# Tuning a nanobody against an HPF/RaiA family protein

The target is a ribosome-associated protein of the HPF/RaiA family from Neiella, possibly just one domain of it.

Target sequence: MLIVLQSAGAPLTPSLEDYIRRRINFSLARFSNEVRKIKVRVSDTAGAGGSYVKRCLIKVSLKNNADVTIEDVQDKAVLAVDRAAHRAKKTLLRRLTQRRRKNRFQGSRFSHSAA

Starting nanobody: QVQLQESGGGLVQAGGSLRLSCAASGNISSIRGMGWYRQAPGKERELVASITRDGRTNYADSVKGRFTISRDNAKNTVYLQMNSLKPEDTAVYYCAASKWYLSGSGVYEPSDMDYWGQGTQVTVSS

The two are predicted to dock like this:
Amino acid sequence: MLIVLQSAGAPLTPSLEDYIRRRINFSLARFSNEVRKIKVRVSDTAGAGGSYVKRCLIKVSLKNNADVTIEDVQDKAVLAVDRAAHRAKKTLLRRLTQRRRKNRFQGSRFSHSAA
Amino acid sequence: QVQLQESGGGLVQAGGSLRLSCAASGNISSIRGMGWYRQAPGKERELVASITRDGRTNYADSVKGRFTISRDNAKNTVYLQMNSLKPEDTAVYYCAASKWYLSGSGVYEPSDMDYWGQGTQVTVSS
């Protein structure tokens, strides 16, 4: 499963890069047959009162479906990554489970009717 | 806001050389990588060469060994030295810049570039 990591401001530290790769694999590797590429971007963004917070954007490019894009903002990069990865997993579960049910229902119904 | 200005294009005979320059101005502290792309008529824009802020370079296979990308941080300028030019190198060459660091051996795709120059024509006659 191809994972591309990007950051603004400063390069990712080796420990954060390793963390992101582990978290993405933990959350999303079960979908690897449906995934072409996962892009993860980490950047600073403006928070309340002028302080900076961390933004994590995960874009999942799918082989036979529209891309899934999740954005999460937290005080710490690890938290933003954790929540974005969790939300991406939930979105992929809904989309791919719903698609499998829809395809099974349509194929099964038409197949039984035709046969 | 970043502005990019290309220069150095022109007409050259096959086997010749050209050096392209791309000067960056504006919020240049946000730039983490720069590159050169080219587009021939009727074709898609393709990567030629890129360089990250930490100096890692990448080249299209078609130009490896002939083209060299380099950076002068004091002038905020990126160069593309093009040697042994071929007619198939004829294209509009665009400078581009990204605010994103790439981890590992990643390569800038056009969608990773936040700023683009207006382009400079390179024509290689046979």

The site follows the target's strand from V4 to A8 into a loop containing G9, P11 and L12. Another strand contributes K37, K39 and R41 to S43, and a helix adds E17 and R21.

The nanobody, numbered sequentially along its chain, binds mainly through CDR3 in the starting model. Its Y101 and S103 pair backbone to backbone with the target's S7 and L5. All structures and binding effects here are computed estimates, untested by experiment. Each variant is built on the best design so far, the incumbent, and compared with it.

## CDR3 along the target's first strand

Were the binder to take on G104P, the predicted result would be a large loss of binding. G104 only grazes the target's E17, yet with proline the model finds no convincing complex. Proline restricts the backbone, which may prevent the shape CDR3 needs beside its paired segment.

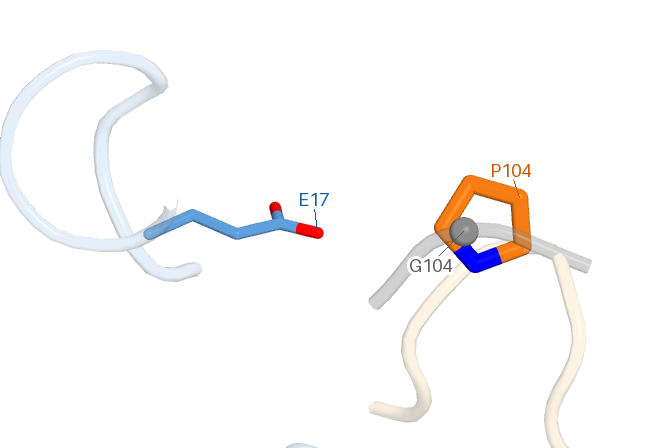
G104P near the target's E17, with the old side chain in gray, the new one in orange and target residues in blue. In every panel, a dashed line is a polar contact in that particular model; the text counts only contacts that most of the models share.

In this binder, L102T boosts predicted binding. Threonine rests against the target's Q6 as leucine did, and the neighboring binder residue S103 gains a hydrogen bond to the target's L5 backbone. Threonine favors extended strands and is polar, so it plausibly suits this spot beside a glutamine. L102T joins the incumbent.

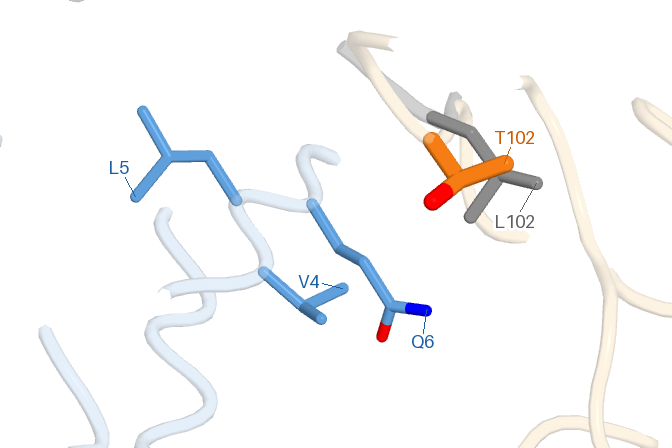
L102T beside the target's V4, L5 and Q6.

Versus the incumbent, S103I is expected to bind far worse. Serine holds the target's L5 through both its backbone and its hydroxyl, whereas isoleucine yields no reliable pose. Losing the hydroxyl and adding a branch near the paired backbones could both contribute.

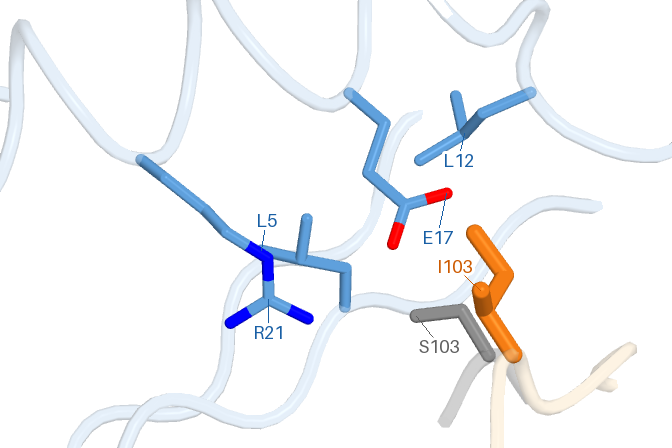
S103I laid onto the earlier design's pose, with the target's L5, L12, E17 and R21.

For K99Y, the computed call is about even. Lysine and tyrosine both just brush the target's S7 and A8, so the ring finds nothing new to hold. The incumbent keeps K99.

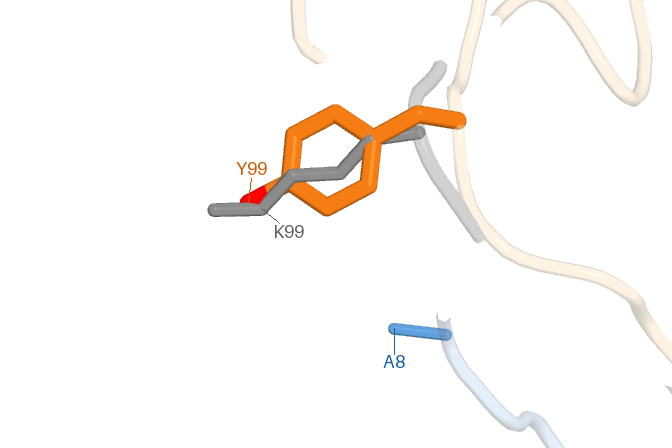
K99Y near the target's A8.

Variant S103M has lower predicted affinity than the incumbent. The binder shifts to a different pose, where methionine pairs with the backbone of the target's M1 and touches M1, I3 and N25. These contacts apparently fail to make up for serine's bonds to L5.

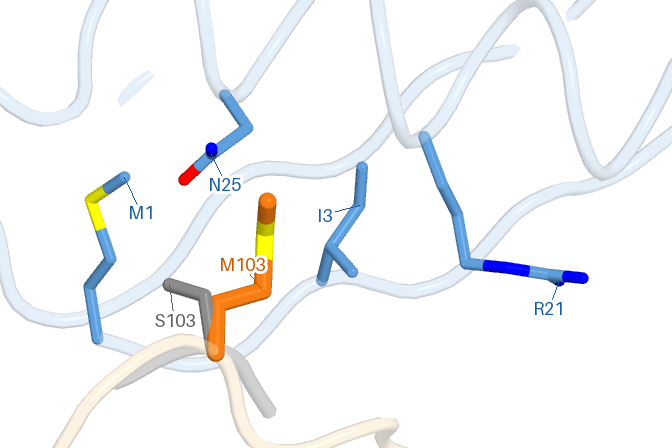
S103M, with the old binder laid onto the new pose, and the target's M1, I3, R21 and N25.

## The two ends of CDR3

Were the binder to adopt D112S, modeled binding would weaken. Aspartate hydrogen-bonds to the target's Q6 and forms salt bridges with K39 and R41, while serine keeps only the Q6 bond. The binder also loses T102's contact with Q6 and S103's side-chain bond to L5. This basic patch seems to want a negative charge.

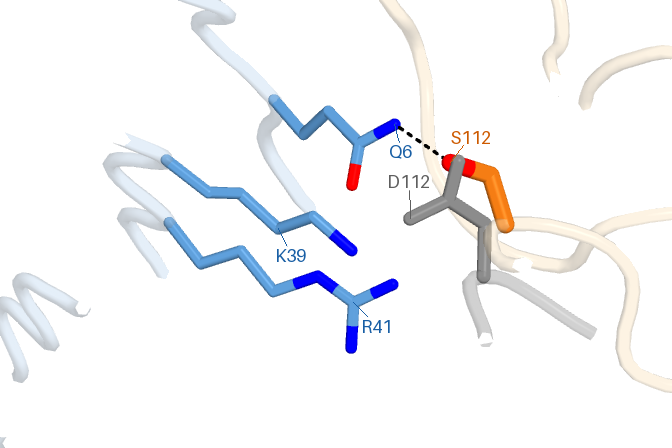
D112S with the target's Q6, K39 and R41.

K99I improves predicted binding and is carried forward. Isoleucine, like lysine, hardly reaches the target's S7 and A8, so direct contacts don't explain the gain. A branched side chain might steady the base of the loop.

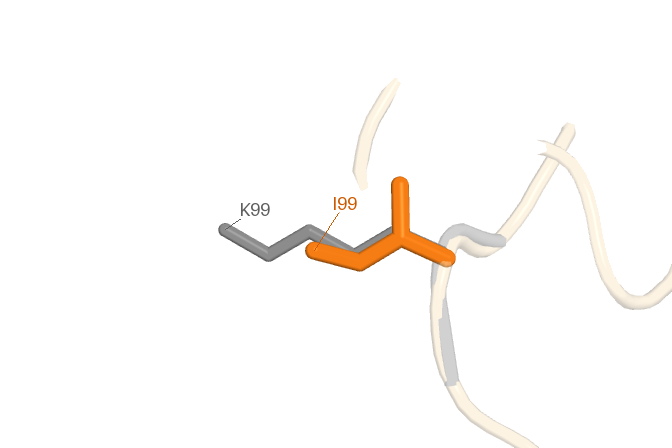
K99I, with no target residue close enough to be drawn.

Against the new incumbent, D112L is predicted to bind far worse, and the model cannot place the binder with confidence. Leucine can neither hydrogen-bond to the target's Q6 nor balance the charges of K39 and R41.

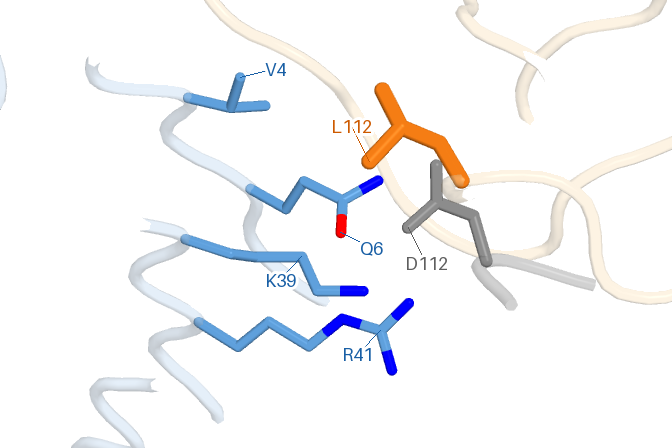
D112L with the target's V4, Q6, K39 and R41.

## Between the strand and the helix

For S103T, the modeled call is worse. In the current incumbent, serine makes both its bonds to the target's L5, nestles against that residue and hydrogen-bonds to R21 on the helix. Threonine keeps all of this, leaving the loss unexplained by contacts. A hydroxyl alone is evidently not enough.

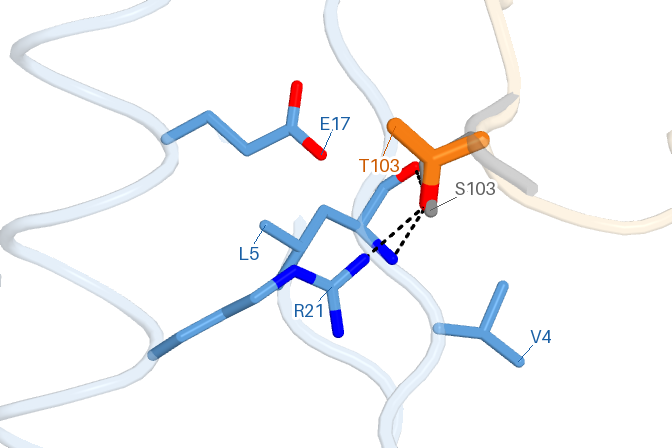
S103T among the target's V4, L5, E17 and R21.

Variant S103G shows a steep fall in predicted affinity. Glycine retains the backbone pairing with the target's L5 but gives up serine's other contacts with L5 and R21. The binder's R32 also loses its bond to the target's G9. Backbone pairing seems to need support from a side chain.

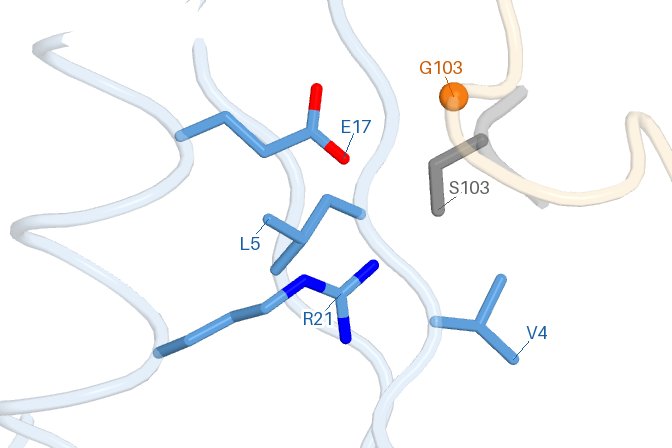
S103G among the target's V4, L5, E17 and R21.

## Around the target's second strand and loop

Were the binder to carry W100H, a large drop in binding would be expected. Tryptophan spans two target strands, touching Q6, S7, A8, R41 and S43. Histidine loses Q6 and S43, suggesting that its smaller ring cannot cover this surface.

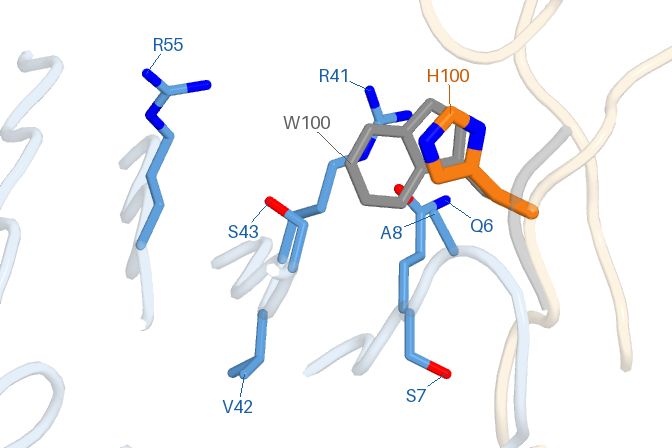
W100H against the target's Q6, S7, A8 and R41 to S43.

In CDR1, R32L sharply reduces predicted binding. Arginine donates a hydrogen bond to the backbone of the target's G9, which leucine can only lean on. Two other links also vanish: the binder's S103 to the target's R21, and D112 to R41. The arginine may help seat the whole binder.

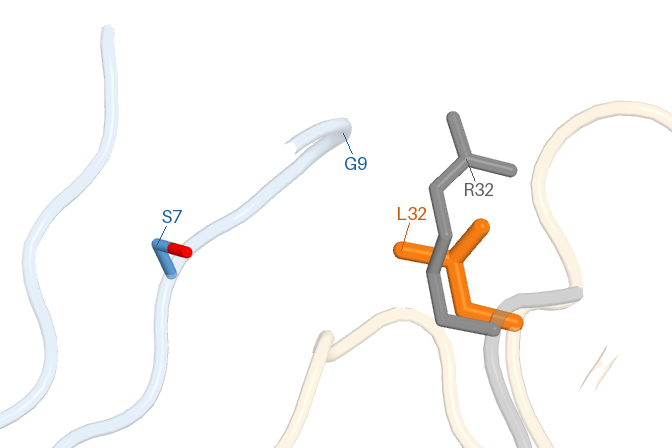
R32L beside the target's S7 and G9.

Compared with the incumbent, D112V binds far worse in the prediction, with no trustworthy pose. Like leucine, valine offers the target's Q6, K39 and R41 no polar partner. Serine's milder loss fits the idea that both charge and hydrogen bonding count here.

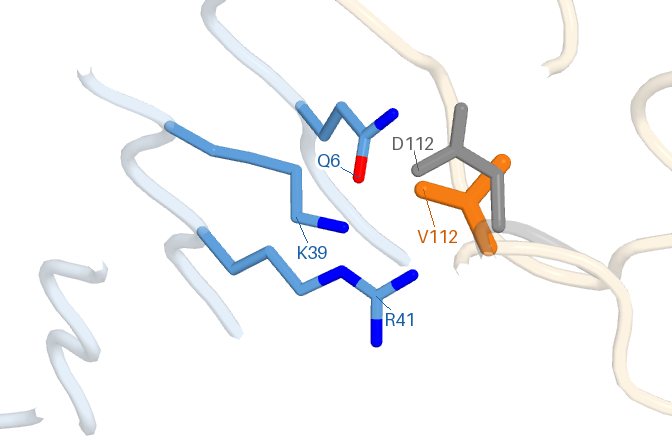
D112V laid onto the earlier design's pose, with the target's Q6, K39 and R41.

For S111I, the computed verdict is far worse. Both residues only skim the target's K39 and R41, but the binder's T102 loses a hydrogen bond it makes to Q6 in the incumbent. The effect may be indirect, with the larger, greasier residue disturbing the loop.

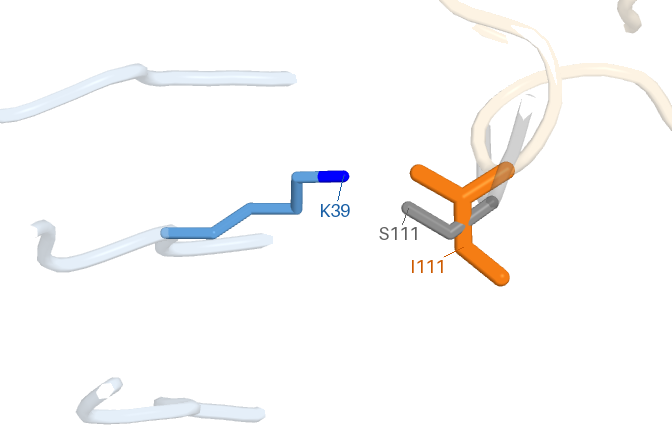
S111I near the target's K39.

## Position 103 and its surroundings

Variant S103Y has higher predicted affinity and becomes the incumbent. Tyrosine keeps the backbone pairing with the target's L5, and its ring lies against L5, Q6, S7, L12 and E17. Its hydroxyl bonds to S7 and the L12 backbone, replacing serine's side-chain bonds to L5 and R21. The binder's R32 loses its bond to G9, and Y101 loses contact with A10 and P11. Filling the space between strand, loop and helix apparently outweighs those costs.

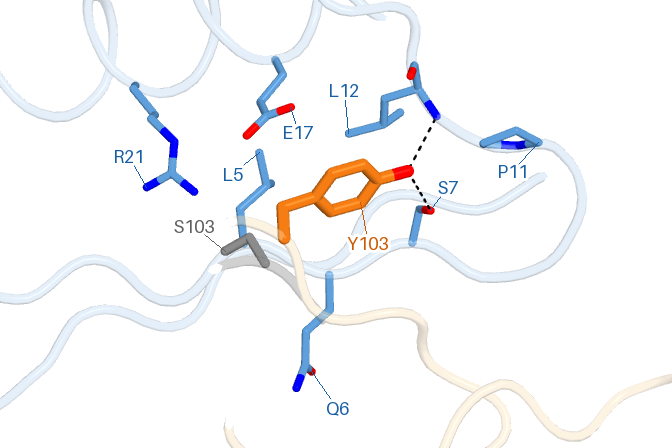
S103Y among the target's L5, Q6, S7, P11, L12, E17 and R21.

Were the binder then to take on Y103F, predicted binding would fall heavily. No credible pose emerges, although the only chemical change is removal of the hydroxyl. This suggests that the bonds to the target's S7 and L12 are what anchor the ring.

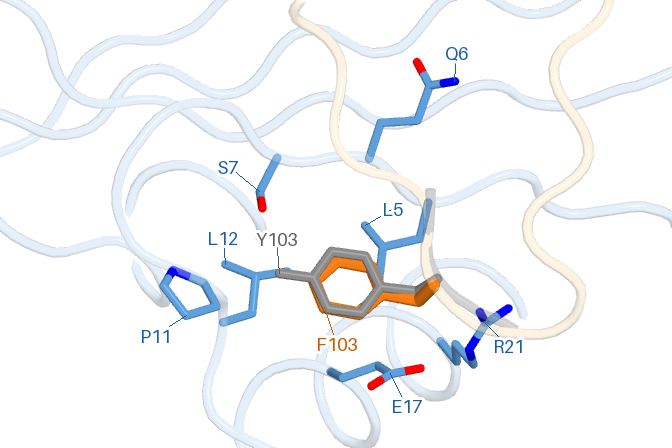
Y103F laid onto the earlier design's pose, with the target's L5, S7, L12, E17 and nearby residues.

Y103E also greatly reduces modeled binding. Glutamate keeps the backbone pairing and touches the target's L5 and E17, but loses the S7 and L12 bonds and probably repels the like-charged E17. Three binder contacts return without rescuing it: R32 with G9, Y101 with P11, and E109's salt bridge with K37.

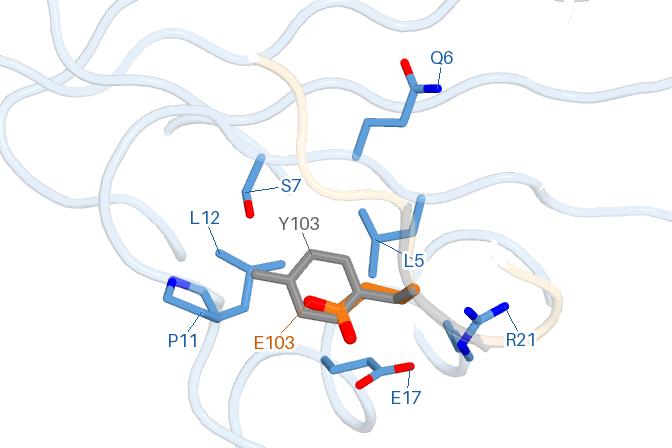
Y103E with the target's L5, S7, L12, E17 and nearby residues.

## What this target wants

The best design carries K99I/L102T/S103Y. It is predicted to bind far better than the starting nanobody, with a confidently modeled interface.

Final nanobody: QVQLQESGGGLVQAGGSLRLSCAASGNISSIRGMGWYRQAPGKERELVASITRDGRTNYADSVKGRFTISRDNAKNTVYLQMNSLKPEDTAVYYCAASIWYTYGSGVYEPSDMDYWGQGTQVTVSS

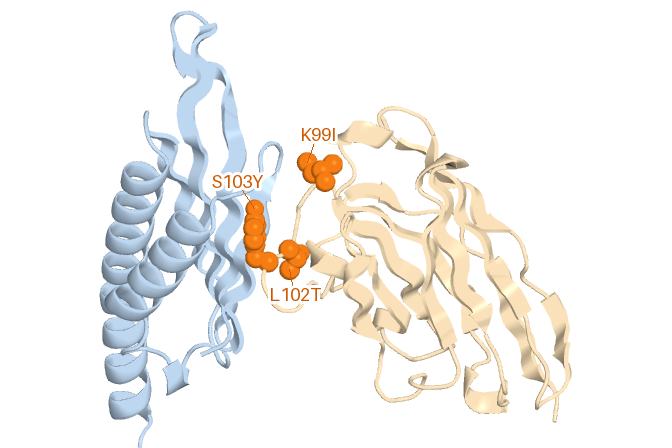
The final complex, with the target in pale blue, the binder in pale orange and side chains that differ from the start as orange spheres.

The predictions favor a CDR3 that pairs with the target's first strand, through the backbones of Y101 and Y103, and adds well-matched side chains. Binder position 100 wants a broad ring, with tryptophan spanning both strands. Position 102 suits threonine, which touches and hydrogen-bonds to the target's Q6. Position 103 does best with tyrosine, whose ring fills the space by L12 and E17 while its hydroxyl bonds to S7 and L12. Position 112 wants aspartate, which bonds to Q6 and forms a salt bridge with K39 in the final model.

Around that core, the predictions favor isoleucine at binder position 99 and keeping R32, G104 and S111, although these were tested before tyrosine arrived at 103. They argue against proline at 104, a smaller ring at 100, and hydrophobic replacements at 32, 111 or 112. At 103, they disfavor every tested residue that lacks a hydroxyl, including an acid beside the target's E17, and threonine falls short even with one.